The target was the phosphocarrier protein HPr from Thermoproteota.

Target sequence, whose residues carry no prefix: MARKRTAVKLMNELGLSGRAASLFVETARKFKSHIIVQKDGEKADAKNLHKVLSLHAECGHTIVITAEGPDAEEAVSELVSLVKNRFGEMKKFRM

Starting antibody Fv, numbered sequentially along its heavy (H:) and light (L:) chains: VH: EVQLVQSGAEVKKPGESLKISCKGSGYDFDDFLYGWVRQMPGKGLEWMGIIFPNIGDARYSPSFQGQVTISADKSITTAYLQWSSLKASDTAMYYCARLDTDFGIMAYDLWGQGTLVTVSS VL: DIVMTQTPLSSPVTLGQPASISCRSSQSLLNNQGKSLLSWLQQRPGQPPRLLIYEASNRYSGVPDRFSGSGAGTDFTLKISRVEAEDVGVYYCMQLLKTPYTFGGGTKVEIK

Predicted complex (target, then binder):
Amino acid sequence: MARKRTAVKLMNELGLSGRAASLFVETARKFKSHIIVQKDGEKADAKNLHKVLSLHAECGHTIVITAEGPDAEEAVSELVSLVKNRFGEMKKFRM
Amino acid sequence: EVQLVQSGAEVKKPGESLKISCKGSGYDFDDFLYGWVRQMPGKGLEWMGIIFPNIGDARYSPSFQGQVTISADKSITTAYLQWSSLKASDTAMYYCARLDTDFGIMAYDLWGQGTLVTVSS
Amino acid sequence: DIVMTQTPLSSPVTLGQPASISCRSSQSLLNNQGKSLLSWLQQRPGQPPRLLIYEASNRYSGVPDRFSGSGAGTDFTLKISRVEAEDVGVYYCMQLLKTPYTFGGGTKVEIK
């Protein structure tokens, strides 16, 4: 079972809320791996929008993304890319 | 062996700079966050701040913001605590600790042996 | 900042007798998963801190079963069922819910 964990800093204005949270969750749901996202002591299933919103993770906060499963590395990579591209708040290029 | 090994004791004068180190070995260094804790002589523990090595960004306790710099070099699995200008009040034992944030745990589960810093004229 | 208050400050105990240490937080330590993010640490004389209990009640690997943690929310207890000579030291509670992470003032356990 592959496992990957990394941190990334939220740099978009609204952080992990609103459209950004929805996009994060939609992206996480593409993967088979179990994925958590956390801020400080608060952990959320990355595939559960209500839990992700409950983190209250804002611009400037560092979040930790952990995935375990057959596609864990891809899952973390894509989620980190989404955060680094500020959730397409400056429109992410479609592949 | 899974361990954090800190640099040796330091005797310094006020105004001097200092950078102390905390080397992790026996595990994947990048999977954890690293905190620094101060213990003044005869006193309790004070959390100073934390860093995640892969992004190099540190978060500080308000009491220590602007007073110290926390950094890391993941290529040599080492975290650092640094002063640009030491004060006598910086005399203390300094511990580094590894924060485990895995699925089933949130805890500082591994501690360095401590670095005694003495600042006196 | 979450303030952590420990009592007693000192707990002299006869060998083989129980010890009980209290920790109270200024606000709930429950996270969004219902876990209380409270750790107990032991610092033996001249040694670094060592993790005993995490998330209020989970004993860390290698910690003797005479140590137990209980409580939730704001009120927590560490118990040592039968104090041994090696248990002498200072015990700290620590919250990990939100930064800055904060410690209790410590409780010294000593043999009388």

Every structure here was computed, and every effect came from comparing those predictions rather than from measurement.

In the first step, H:D102G in CDR-H3 was predicted to strengthen binding. The aspartate had formed salt bridges with target R3 and R5, and its backbone had hydrogen bonded to K43. Glycine gave up the salt bridges but kept the K43 bond and added a backbone bond to Q38. Nearby, the backbone of H:T101 gained a bond to R5, while that of H:I105 lost one to K43. Removing the side chain may have let the loop settle better against the target's strands. The variant became the running best.

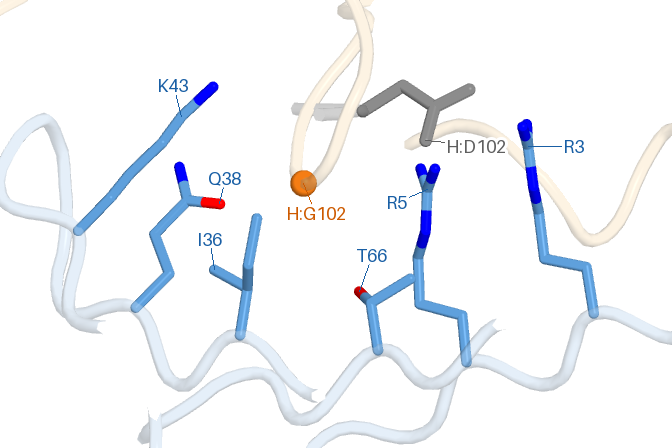
H:D102G is shown with the old side chain in gray, the new residue in orange, and target R3, R5, Q38 and K43 in blue. The close-ups each come from a single predicted structure, whose polar contacts are dashed; some don't hold up in repeat predictions, and the text doesn't count them.

The H:F103E variant was thought to leave the binder far less able to bind the target. This CDR-H3 phenylalanine had lain across the strand residues H34, I36, T66, A67 and E68 of the target. With glutamate, the complex could not be modeled reliably. Losing a broad ring and placing a negative charge near E68 were both plausible costs, and phenylalanine stayed.

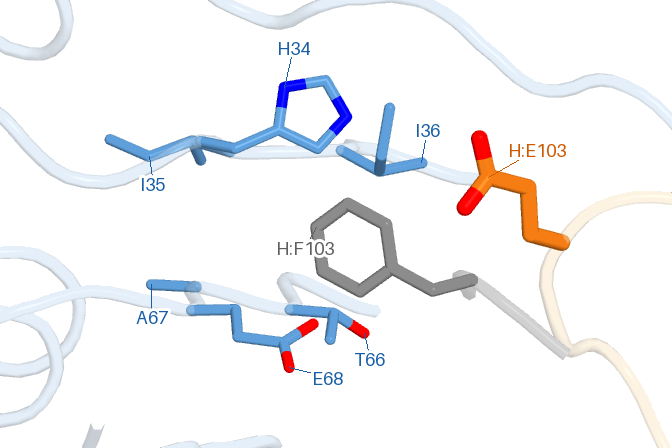
H:F103E is shown beside target H34, I36, T66, A67 and E68.

The predicted outcome of H:D30Y/H:F52Y was a gain in binding. Position H:30, in CDR-H1, had no lasting contact with the target before or after. In CDR-H2, the ring at H:52 shifted from R5, T6 and A7 to A7, T62 and V64, small strand residues that an aromatic face can cover. The L:N32 backbone gained a hydrogen bond to K51, and H:R59 lost its salt bridge with D40. Neither swap could be credited alone, and both were carried forward.

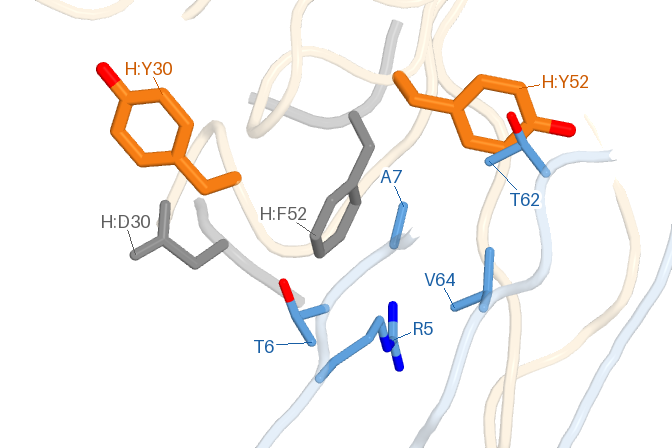
H:D30Y/H:F52Y is shown with target R5, T6, A7, T62 and V64.

The next step modeled H:D57T in CDR-H2, and it appeared to leave binding essentially unaffected. Aspartate had made a salt bridge with K9 and a hydrogen bond to T62, whereas threonine only grazed T62. Those polar contacts seemed to contribute little overall, perhaps because water competed for them. The running best kept its aspartate.

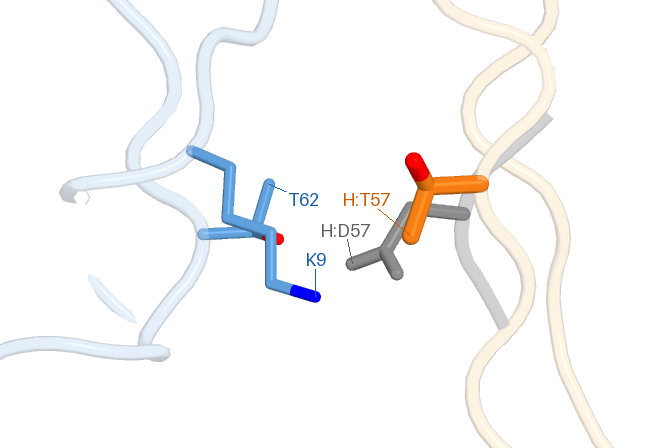
H:D57T is shown next to target K9 and T62.

In the computational screen, H:I55Y/L:L97N was predicted to weaken binding sharply. H:I55 in CDR-H2 had rested against A7 and V8, and L:L97 in CDR-L3 had shared a backbone-to-backbone hydrogen bond with G41. No dependable binding arrangement emerged for the variant. Tyrosine might have been too bulky or asparagine too polar, but their effects could not be separated. Both swaps were dropped.

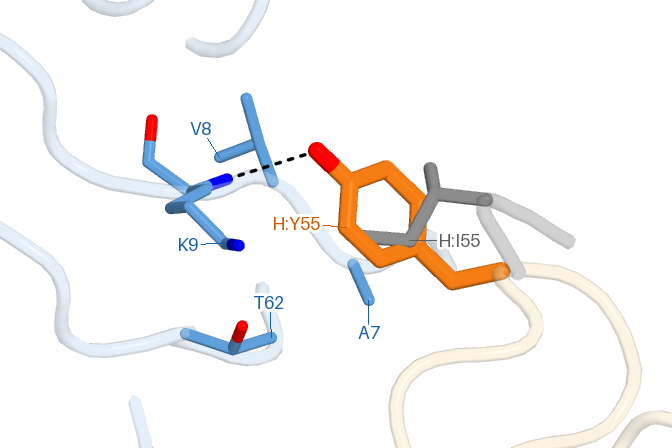
The H:I55Y swap is shown with target A7, V8, K9 and T62.

The L:N31S variant was expected to leave the binder better able to bind. This CDR-L1 asparagine had hydrogen bonded to the backbone of G41, while serine merely brushed E42. The new contacts formed elsewhere: H:M106 settled against G41, L:N32 hydrogen bonded to E42, and the L:T99 backbone bonded to D40. The smaller residue probably let its neighbors close around the target's D40–G41 loop. The swap joined the running best.

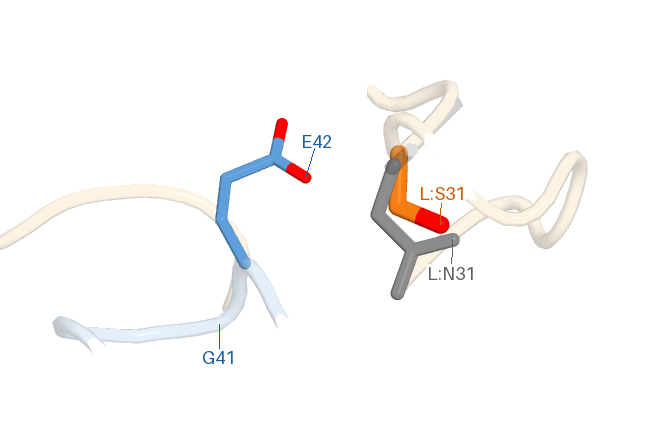
L:N31S is shown beside target G41 and E42.

The computed outcome of H:Y52N was a large loss of binding. Tyrosine had covered A7, T62 and V64, and with asparagine the binder's placement became uncertain. A short polar amide was presumably a poor substitute for a ring on this largely nonpolar patch. Tyrosine was retained.

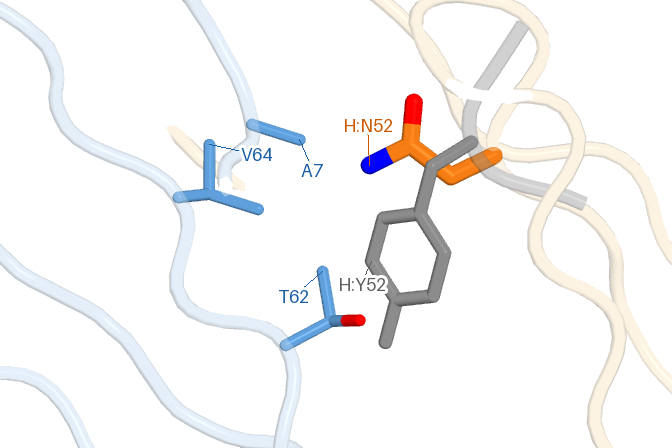
H:Y52N is shown against target A7, T62 and V64.

When L:T99S in CDR-L3 was modeled, it appeared to impair binding. Threonine had pressed against D40 and hydrogen bonded to it through both backbone and side chain. Serine kept only the side-chain bond. Since both residues carry a hydroxyl, the difference suggested that threonine's methyl group supplied packing and helped hold the backbone in position. The swap was not kept.

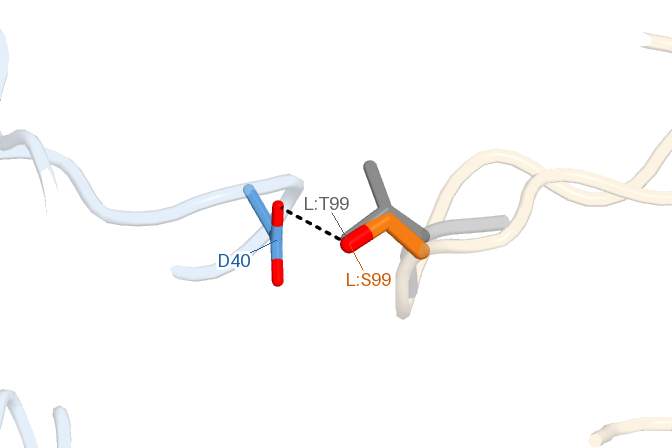
L:T99S is shown with target D40.

L:L97K, also in CDR-L3, was predicted to weaken binding. The backbone bond with G41 survived, but leucine's packing against E42 disappeared, as did a contact between H:F103 and R3. Lysine formed no salt bridge with E42 despite their opposite charges. Nonpolar contact with that glutamate seemed more useful here than a nearby positive charge, and leucine stayed.

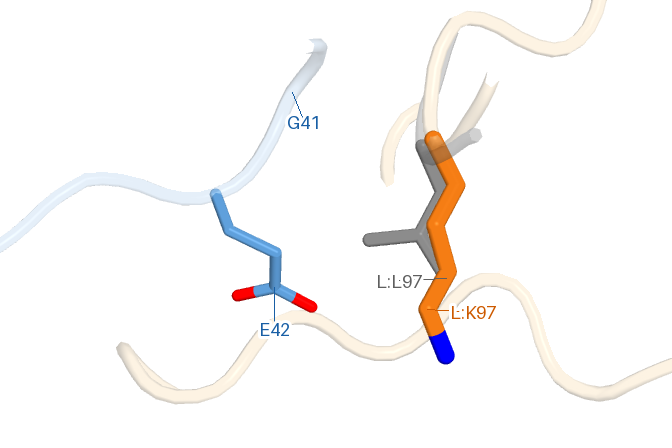
L:L97K is shown near target G41 and E42.

The H:G102L/L:S31I variant was thought to leave the binder much less able to bind. Glycine had bonded through its backbone to Q38 and K43, and serine had lightly touched E42. The variant gave no trustworthy model of the complex. Both swaps put bulky hydrophobic groups where shrinking the residue had helped, so crowding was a reasonable inference, though either could have been responsible. The running best was unchanged.

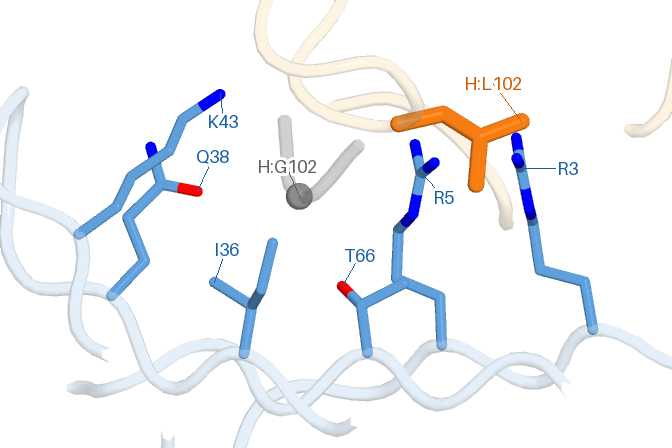
H:G102L is laid onto the earlier design's pose, among target R3, R5, I36, Q38, K43 and T66.

The predicted outcome of H:D31F in CDR-H1 was a steep loss of binding. Phenylalanine preserved the backbone bond to R5 and added packing against R3, K4, R5 and T66. Elsewhere, H:F103 lost contact with R3, H:M106 left G41, and L:N32 lost a hydrogen bond to E42. An acidic residue probably suited this basic stretch better, and accommodating the ring may have shifted the rest of the interface. Aspartate was kept.

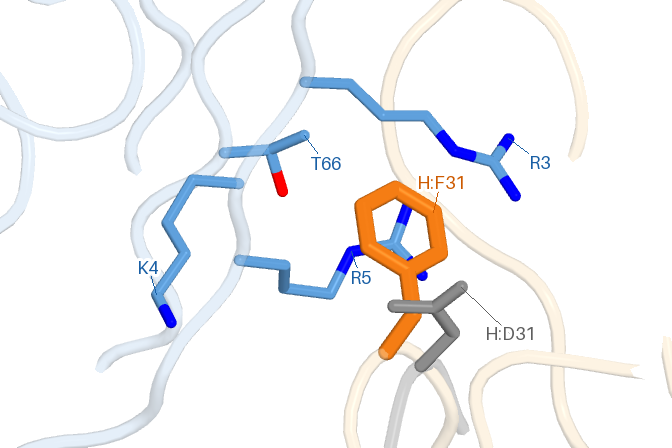
H:D31F is shown alongside target R3, K4, R5 and T66.

Another step modeled H:Y52V, and it appeared to impair binding severely. Valine still reached A7 but fell short of T62 and V64. H:N54 also lost its packing and hydrogen bond with A7, and H:T101 came away from Q38. Taken with the asparagine variant, this suggested that the position needed the reach and flat face of a ring, beyond hydrophobicity alone. The running best kept tyrosine.

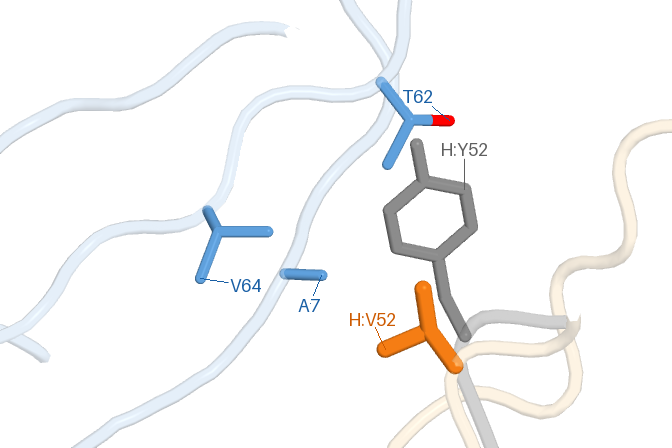
H:Y52V is shown with target A7, T62 and V64.

In the computational screen, L:N32I in CDR-L1 was predicted to strengthen binding. Asparagine had lain against E42 and made side-chain hydrogen bonds to E42 and S54. Isoleucine gave up those bonds, kept the backbone bond to E42, and extended the packing to K43, A44 and the helix residues S54 and L55. Meanwhile, H:T101 traded packing against Q38 for V64, and H:N54 lost its contacts with A7. A branched nonpolar side chain apparently filled the space between strand and helix better than an amide. This variant became the running best.

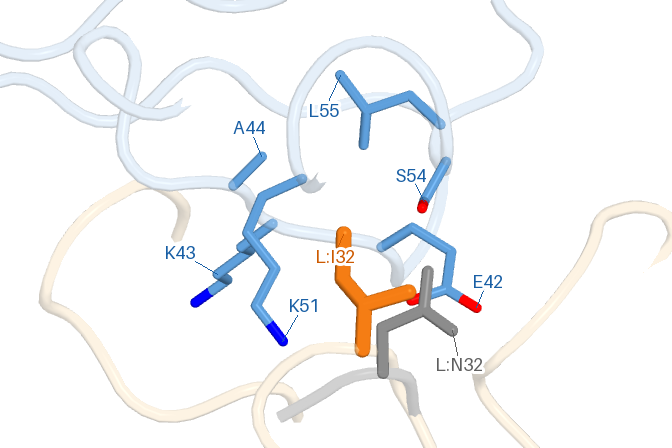
L:N32I is shown among target E42, K43, A44, K51, S54 and L55.

The L:L37F variant was expected to leave the binder far less able to bind. Leucine and phenylalanine both rested on G41 from this CDR-L1 position, so the local contacts did not explain the loss. Farther away, H:N54 gained packing against T6 and A7, while H:T101 lost V64 and H:F103 lost R3. The larger ring may have altered how the whole Fv sat on the target. Leucine remained.

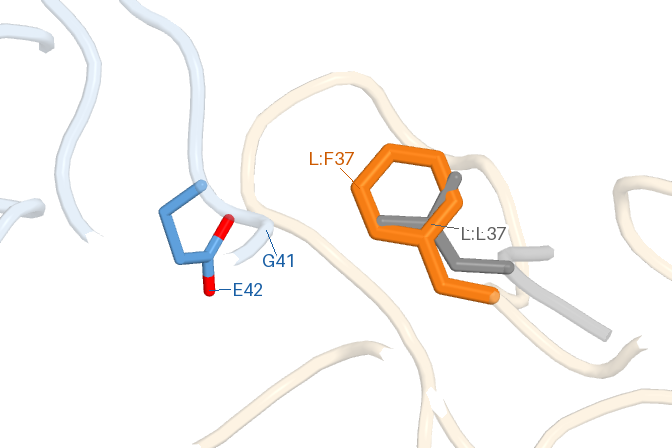
L:L37F is shown next to target G41 and E42.

The computed outcome of H:G102Q was a large loss of binding. Glycine's backbone had bonded to Q38 and K43, but with glutamine the binder could not be placed with any certainty. Limited room was an explanation consistent with every variant here: glycine fared best, the short aspartate was tolerated with its salt bridges, and the designs carrying glutamine or leucine fared badly. Glycine stayed.

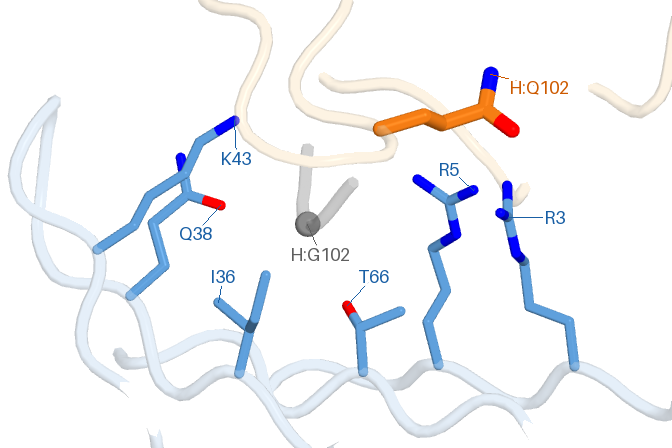
H:G102Q is overlaid on the earlier design's pose, with target R3, R5, I36, Q38, K43 and T66.

The best design overall carried H:D30Y/H:F52Y/H:D102G/L:N31S/L:N32I. It was predicted to bind far better than the start, and its interface was modeled with confidence.

Final sequence: VH: EVQLVQSGAEVKKPGESLKISCKGSGYDFYDFLYGWVRQMPGKGLEWMGIIYPNIGDARYSPSFQGQVTISADKSITTAYLQWSSLKASDTAMYYCARLDTGFGIMAYDLWGQGTLVTVSS VL: DIVMTQTPLSSPVTLGQPASISCRSSQSLLSIQGKSLLSWLQQRPGQPPRLLIYEASNRYSGVPDRFSGSGAGTDFTLKISRVEAEDVGVYYCMQLLKTPYTFGGGTKVEIK

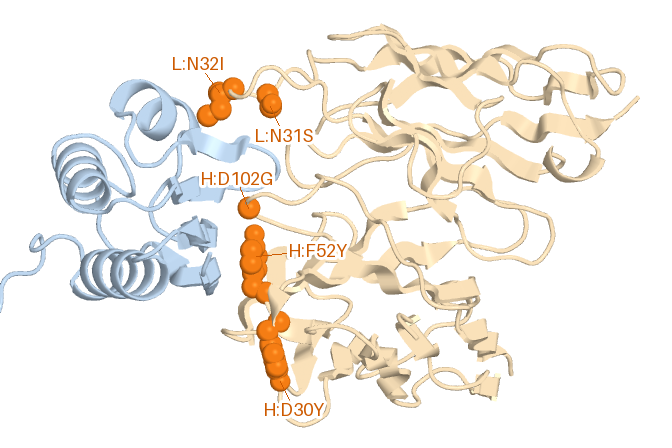
The whole final complex is shown with the target in pale blue, the binder in pale orange, and the side chains that differ from the start as orange spheres.

On the heavy chain, the predictions favored aromatic rings laid across the target's strands: phenylalanine at H:103 over the patch around I36 and T66, and tyrosine at H:52 over A7, T62 and V64. They favored glycine at H:102, where the backbone bonded to Q38 and K43, and aspartate at H:31, which joined H:D100 in salt bridging R5 in the final model. The salt bridge from H:57 to K9 appeared dispensable.

On the light chain, they favored a close fit around D40, G41 and E42. That meant a small serine at L:31, a nonpolar isoleucine at L:32 reaching toward the helix, leucines at L:37 and L:97, and threonine at L:99 for both packing and hydrogen bonding.

The predictions argued against removing the ring at H:52, putting a negative charge at H:103, enlarging H:102, or introducing phenylalanine at H:31 or L:37. Lysine at L:97 and serine at L:99 carried smaller but clear predicted costs. Added bulk was disfavored where it coincided with a loosening of the wider interface, even when the new side chain touched more of the target.